A helical surface that mixes acidic side chains with exposed hydrophobic ones poses a problem for any binder: it must cover the nonpolar patches without stripping water from carboxylates that then have no partner. The plasmid stabilization system protein ParE from Flavobacterium presents such a surface, and the binder here is a nanobody.

Target sequence: MYNLHFIKEALLDIEETVLWYEEQRSGLSYDFELCLEAGLNKISRNPSSFQKRYKSVKILFISRFPYGIHYIINDEKISIIGVFHTSRSPRNWEFRLNSPL

Starting nanobody: QVQLVETGGGLVQPGGSLRLSCTASGFRMIVGQYNWVRQAPGKGLEWLSGIDGIEDTTYYADSVKGRFTISRDNAKNTLYLQMNSLQPDDTAVYFCARLLRTRREVRFDYWGQGTQVTVSS

Co-folded model of the target and the binder:
């Protein structure tokens, strides 16, 4: 099992998405959080099992919600670089590949 | 319904220890930072300690560093504060609170009702 590191922008993605779902319907953010947590656990347990989608970025699509966890693996370190709606273009997040630890 | 509920407060003698718990319902402790804040009689709020919801990075006010330990159990959706070497000055109502951080704002948005800790002979 691997420890996950989150770049700051990825943490902000999560926080803003959860807030958005809470504003849509009470309780909906709870379901999103459970599905997100399950996805993060899958990545931590088996980070290499998911397909590369763009420039070494791997994406795990979470259950029930149209979001992907975008991450990279370098030297046994897993870095979560974003949590995005499935329609989001790589142009909107590819600059994060140069973000520090 | 979103809730934070503190338990574990009580009366303890100087030098004693207590472990406070804060259980979340209606949400998971993933978003934001989870904090312990206290209010002594007649005083304002004092931030004590925080832990990040995802990365578990811990933070302490200088006044409690070395005596208090923040932790959490994700399976139980529960935040803890282990308080050692308690003194009368630690007498207060202890709250847990979520600090929400977005690109536009930073605020405490969820608060528990508090639990009383009294340190006296």
């Amino acid at each position: 099992m691997y420890n996950l590191h989150f770049i700051k922008e990825a943490l902000l993605d999560i926080e803003e998405t959860v807030l958005w779902y809470e504003e849509q319907r009470s309780g909906l953010s709870y379901d999103f959080e459970l599905c997100l947590e399950a996805g993060l656990n899958k990545i931590s347990r088996n980070p290499s099992s998911f397909q590369k989608r763009y420039k070494s970025v791997k994406i795990l699509f979470i259950s029930r919600f149209p979001y992907g966890i975008h991450y990279i693996i370098n030297d046994e370190k897993i870095s979560i670089i974003g949590v995005f709606h499935t329609s989001r273009s790589p142009r909107n997040w590819e600059f994060r590949l140069n973000s520090p630890l | 319904q979103v809730q934070l509920v503190e338990t574990g407060g009580g009366l303890v003698q100087p030098g004693g220890s207590l472990r406070l718990s804060c259980t979340a319902s209606g949400f998971r402790m993933i978003v934001g930072q989870y904090n312990w804040v206290r209010q002594a009689p007649g005083k304002g709020l004092e931030w004590l300690s925080g832990i990040d919801g995802i990365e578990d990075t811990t933070y302490y006010a200088d006044s409690v560093k070395g005596r208090f330990t923040i932790s959490r159990d994700n399976a139980k959706n529960t935040l803890y504060l282990q308080m050692n070497s308690l003194q009368p000055d630690d007498t207060a109502v202890y709250f847990c609170a979520r600090l929400l951080r977005t690109r536009r704002e930073v605020r405490f948005d969820y608060w528990g009702q508090g639990t009383q800790v009294t340190v006296s002979s």

Residues are numbered sequentially along each chain, not by an antibody scheme. Every structure and outcome here is a computed prediction, and none is a laboratory measurement. Each trial makes one or more swaps in the template, the best nanobody so far.

As a result of R103H, predicted affinity falls sharply. The binder's Arg103, in CDR3, forms salt bridges with the target's Glu9, Asp13 and Glu16 and lies against its Leu12. Histidine is shorter and mostly uncharged, so it probably cannot serve this acidic cluster. The variant has no reliable pose and is set aside.

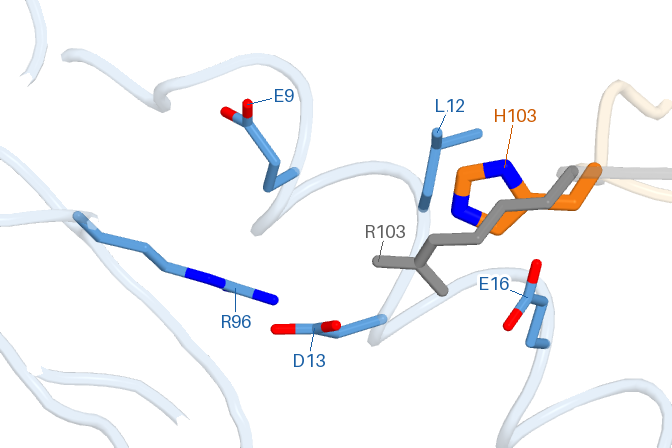
R103H, with the old side chain in gray, the new one in orange, and target residues Glu9, Leu12, Asp13, Glu16 and Arg96 in blue. The close-ups each come from a single predicted structure, whose polar contacts are dashed; the description keeps to bonds found in a majority of the models.

Compared with the template, the combination of V31I, E55T and R101K is predicted to be equivalent. In CDR1, Ile31 keeps the target's Val18 and exchanges its Glu15 for Ile14 and Glu33. In CDR2, Thr55 loses the hold on the target's Phe6, while in CDR3, Lys101 has a backbone hydrogen bond to the target's Glu15 in place of a salt bridge. Gains and losses may cancel, and the template stands.

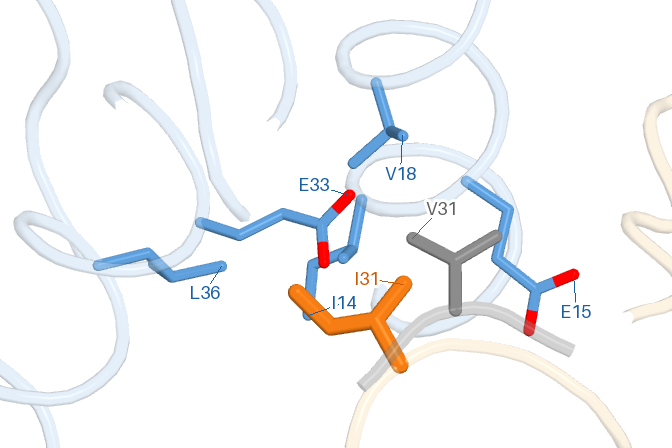
V31I beside target residues Ile14, Glu15, Val18, Glu33 and Leu36.

The computed result for R103Y is much weaker binding to the target. Tyrosine can donate a hydrogen bond, but it offers the acidic cluster no positive charge, and its rigid ring may fit poorly where arginine's flexible chain lies. No dependable pose emerges, and the swap is dropped.

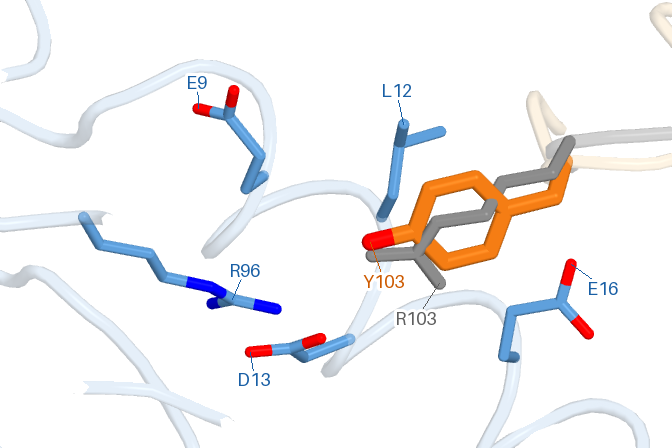
R103Y beside target residues Glu9, Leu12, Asp13, Glu16 and Arg96.

If I30Q is tested, it is expected to come out behind the template. The binder's Ile30, in CDR1, rests against the target's Glu33, Leu36 and Glu37. A polar amide is probably a poor substitute for this hydrocarbon contact, although the variant's pose is too uncertain to confirm it. Isoleucine stays.

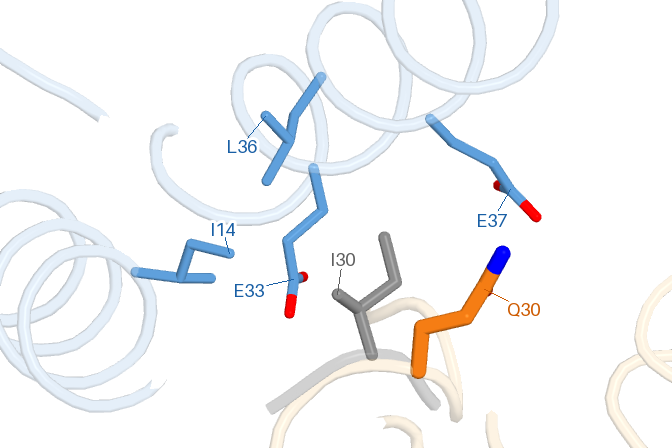
I30Q laid onto the template's pose, with target residues Ile14, Glu33, Leu36 and Glu37.

With V31W, G32R and R101N together, predicted affinity holds. The binder's Trp31 spreads over the target's Phe6, Ile14, Leu36 and Leu40 and hydrogen bonds to its Glu37. The new Arg32 takes up the salt bridge to the target's Glu15 that position 101 surrenders, but the binder's Glu55 loses the target's Phe6. The rearrangement brings no net gain and is not kept.

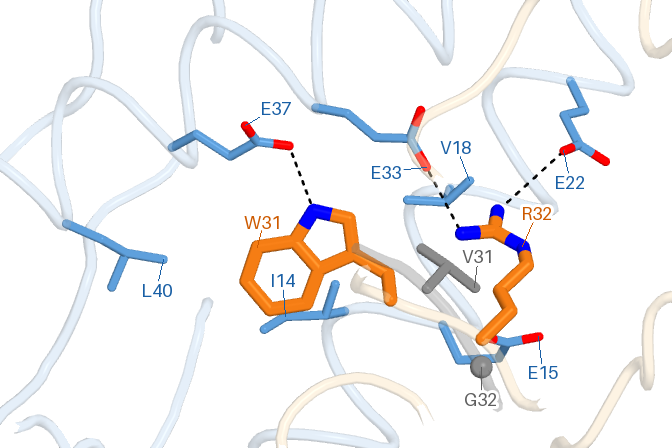
V31W and G32R among target residues Ile14, Glu15, Val18, Glu33, Glu37 and Leu40.

Set against the template, I54L is predicted to be better. Leu54, in CDR2, touches the same target residues as the isoleucine it replaces: Phe6, Leu11 and Ile14. The contacts therefore do not explain the gain, though moving the branch farther from the backbone may suit this hydrophobic patch. The variant becomes the template.

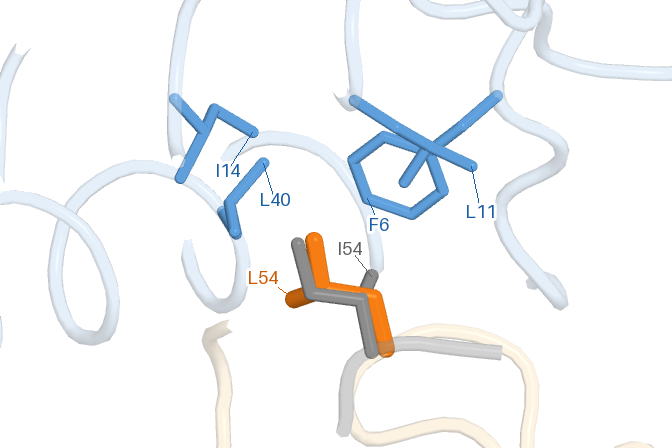
I54L beside target residues Phe6, Leu11, Ile14 and Leu40.

For D109N, computed binding is essentially unaltered. The binder's Asp109, in CDR3, has no lasting target contact, whereas asparagine hydrogen bonds to the target's Glu22. Among other shifts, the binder's Arg28 and Gly32 lose backbone hydrogen bonds, which may offset the gain. The template is unchanged.

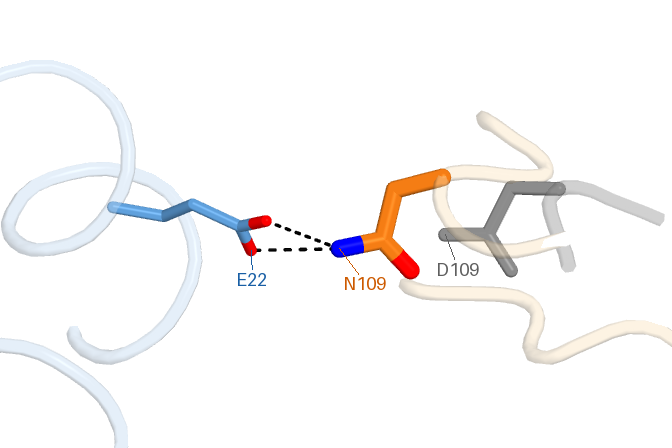
D109N beside target residue Glu22.

If D52Q is tested, the prediction is that it comes out level with the template. The binder's Asp52, in CDR2, makes no persistent contact, and the longer glutamine only grazes the target's Leu11. So light a touch seems to add little, and the swap is not adopted.

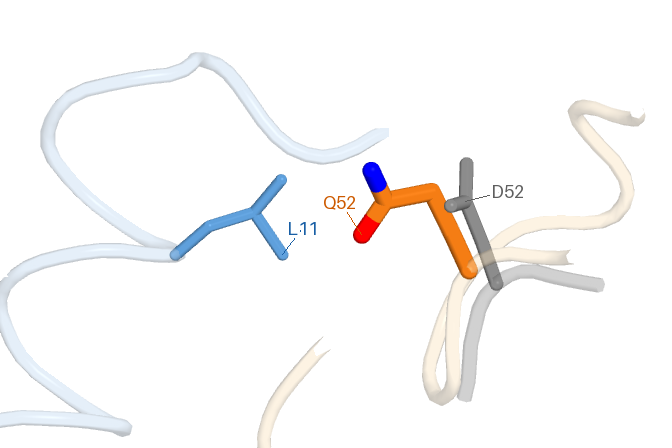
D52Q beside target residue Leu11.

As a result of R98G, R101E and R103N, predicted affinity drops steeply, and the set is discarded. In the template, Arg101 pairs with the target's Glu15 and Arg103 with its Asp13 and Glu16, while Arg98 has no regular partner. Stripping these positive charges from CDR3 and adding a negative one plausibly turns attraction into repulsion. The pose is unresolved, and the blame cannot be divided among the swaps.

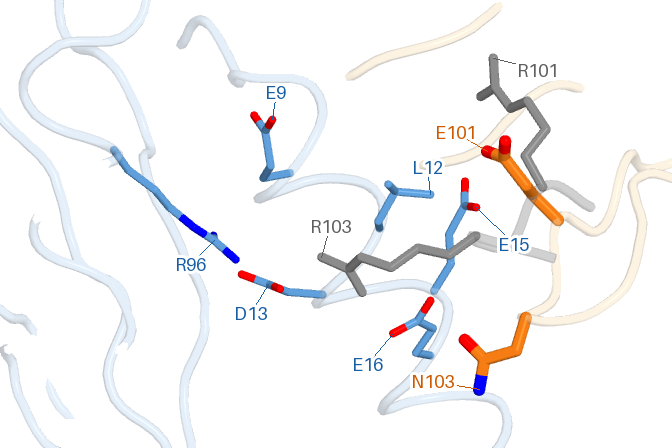
R103N and R101E laid onto the template's pose, with target residues Glu9, Leu12, Asp13, Glu15 and Glu16.

Relative to the template, the set F27Y, R28E and T102S is predicted to be far worse. The binder's Phe27 and Thr102 only skim the target, but its Arg28, in CDR1, lies along the target's Tyr30, Glu33 and Leu34 and forms a salt bridge with Glu37. Charge reversal there is the likeliest culprit, though it is not isolated and the variant has no trustworthy pose. The template stands.

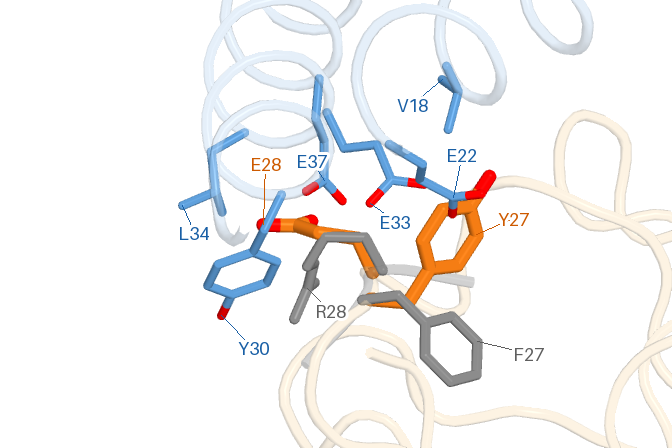
R28E and F27Y laid onto the template's pose, with target residues Val18, Glu22, Tyr30, Glu33, Leu34 and Glu37.

Computation gives weaker binding for Q33I, so the template keeps its glutamine. Neither side chain at this CDR1 position makes lasting contact with the target, and the contacts leave the loss unexplained.

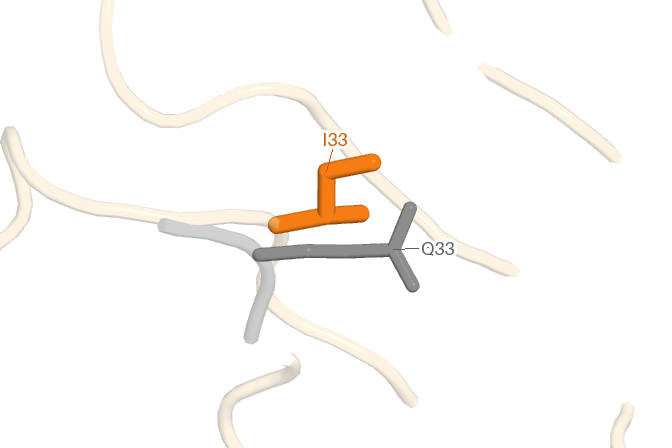
Q33I, with no target residue close enough to be drawn.

If R103L is tested, it is expected to finish behind the template. Leucine only brushes the target's Leu12 and Glu16, and the salt bridges to its Asp13 and Glu16 disappear. The penalty is milder than with histidine or tyrosine, though the template has changed since those trials. All three point to a need for arginine's charge and reach, and arginine stays.

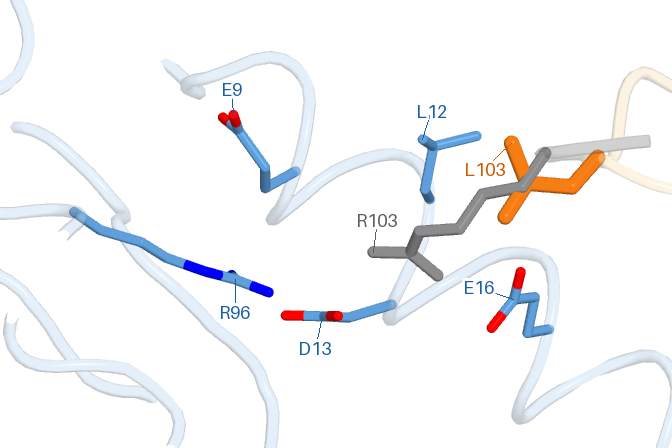
R103L beside target residues Glu9, Leu12, Asp13, Glu16 and Arg96.

With E55W, predicted affinity decreases greatly. The binder's Glu55 leans on the target's Phe6 and hydrogen bonds to its backbone. Earlier combinations lose those contacts at no net cost, so the bulk of the indole is the more probable cause. No convincing pose is found, and the swap is rejected.

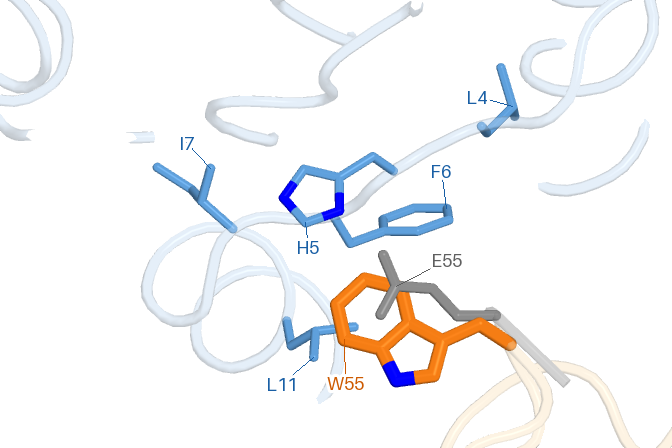
E55W beside target residues Leu4, His5, Phe6, Ile7 and Leu11.

Against the template, the combination of R28W, E55Y and T102M is predicted to be far worse. It removes the arginine that pairs with the target's Glu37, again puts a ring at binder position 55, and enlarges a lightly engaged CDR3 residue. Any of these could contribute, and the pose is too uncertain to say which. None is kept.

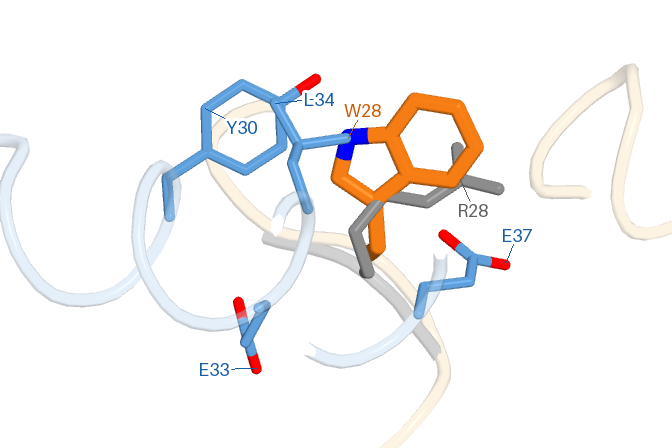
R28W laid onto the template's pose, with target residues Tyr30, Glu33, Leu34 and Glu37.

The computed result for Q33I, D52Q and D109N together is tighter binding, and all three enter the template. The binder's Asn109 hydrogen bonds to the target's Glu22, Gln52 grazes the target's Leu11 and Glu15, and Ile33 still has no regular partner. Singly, these swaps are neutral or harmful. Removing two negative charges near an acidic surface may help, but the contacts do not show why the combination succeeds.

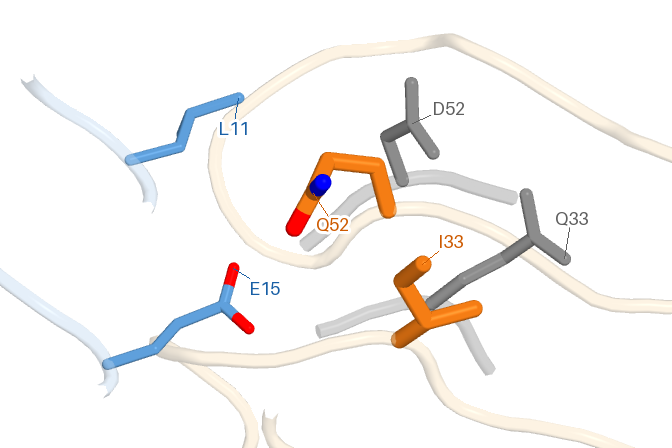
D52Q and Q33I with target residues Leu11 and Glu15.

If Y34M is tested, it is expected to come out ahead of the template, and it is carried forward. Neither tyrosine nor methionine at this CDR1 position engages the target steadily. Nearby, the binder's Arg28 regains the backbone hydrogen bond and packing with the target's Glu33 lost in the previous trial, while other CDR1 contacts lapse. The benefit is probably indirect, perhaps through the way the loop sits.

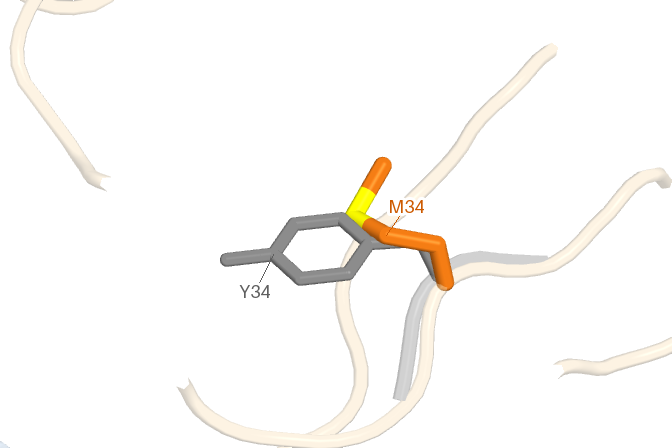
Y34M, with no target residue near enough to be drawn.

As a result of R28H, predicted affinity decreases. Histidine preserves the contacts with the target's Tyr30, Glu33 and Leu34, but the salt bridge to its Glu37 becomes an ordinary hydrogen bond. Because the packing survives, the loss most likely reflects the missing charge. The template retains arginine.

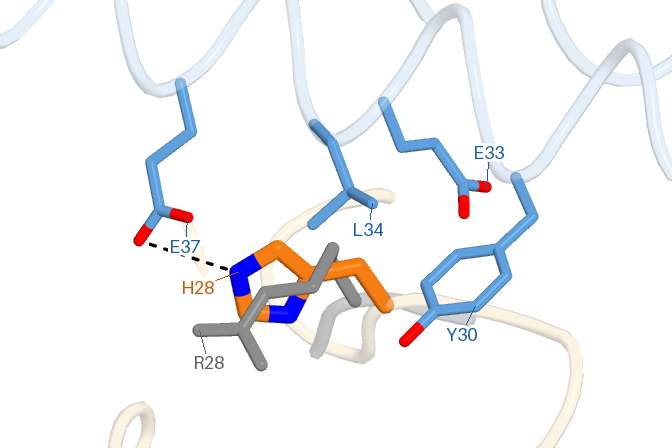
R28H beside target residues Tyr30, Glu33, Leu34 and Glu37.

Compared with the present template, the set V31I, E55T and R101K is predicted to be better, and it is adopted. Ile31 meets the target's Ile14, Val18 and Glu33, as valine does. Thr55 leaves the target's Phe6 for its Leu11. Lys101 keeps a backbone hydrogen bond to the target's Glu15 but not the salt bridge, and the binder's Gln52 gains a hydrogen bond to that glutamate. The same swaps are neutral in the starting design, so their value appears to depend on their neighbors, possibly Gln52.

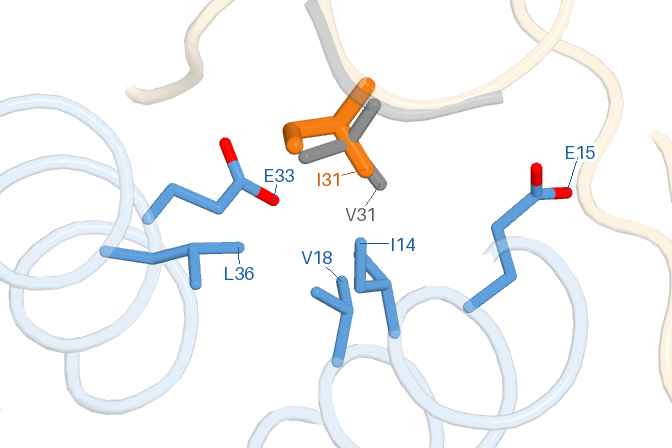
V31I among target residues Ile14, Glu15, Val18, Glu33 and Leu36.

For K101R, computed binding is about the same. The restored arginine makes the same backbone hydrogen bond to the target's Glu15 as lysine, without recovering the salt bridge. A contact through the main chain would explain why either serves, and lysine stays.

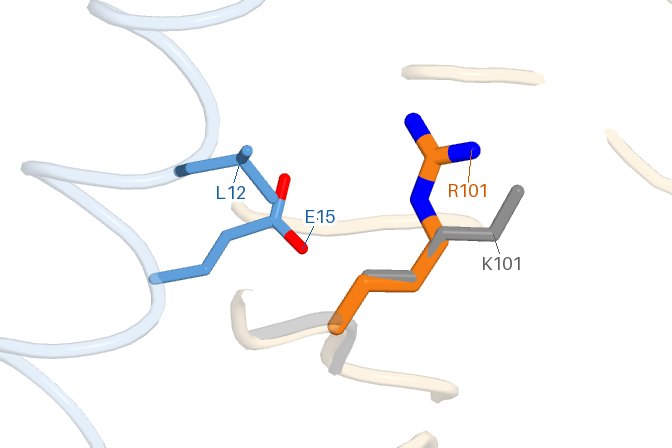
K101R beside target residues Leu12 and Glu15.

The best design overall carries V31I, Q33I, Y34M, D52Q, I54L, E55T, R101K and D109N. It is predicted to bind far better than the starting nanobody, and its interface is modelled with confidence.

Final nanobody: QVQLVETGGGLVQPGGSLRLSCTASGFRMIIGIMNWVRQAPGKGLEWLSGIQGLTDTTYYADSVKGRFTISRDNAKNTLYLQMNSLQPDDTAVYFCARLLKTRREVRFNYWGQGTQVTVSS

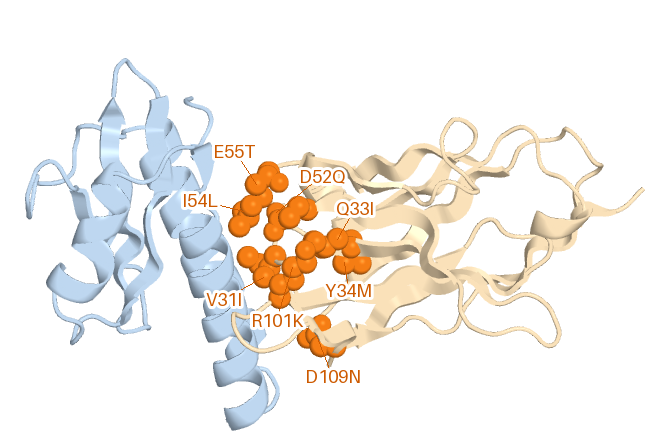
The whole final complex, with the target in pale blue, the binder in pale orange, and side chains that differ from the start as orange spheres.

The predictions favor a binder that meets this target's acidic patches with long, positive side chains. Arg103 pairs with the target's Asp13 and Glu16, and Arg28 with its Glu37, and every replacement tried at either position lowers predicted affinity. In the final model, the binder's Arg98 and Arg107 add salt bridges to the target's Glu33 and Glu23. Position 101 is more forgiving and accepts lysine or arginine.

For the nonpolar surface, the predictions favor aliphatic side chains: leucine at binder position 54 against the target's Phe6 and Leu11, isoleucine at 30, and isoleucine or valine at 31 against the target's Ile14 and Val18. Neutral amides at binder positions 52 and 109, facing the target's Glu15 and Glu22, and a small threonine at 55 are favored only as parts of combinations. Methionine at 34 helps without steady contact of its own.

The changes to avoid are loss or reversal of charge at binder positions 28 and 103, glutamine at 30, and a large aromatic ring at 55. Swaps that look neutral, or even harmful, in one setting can deserve another trial once the residues around them have changed.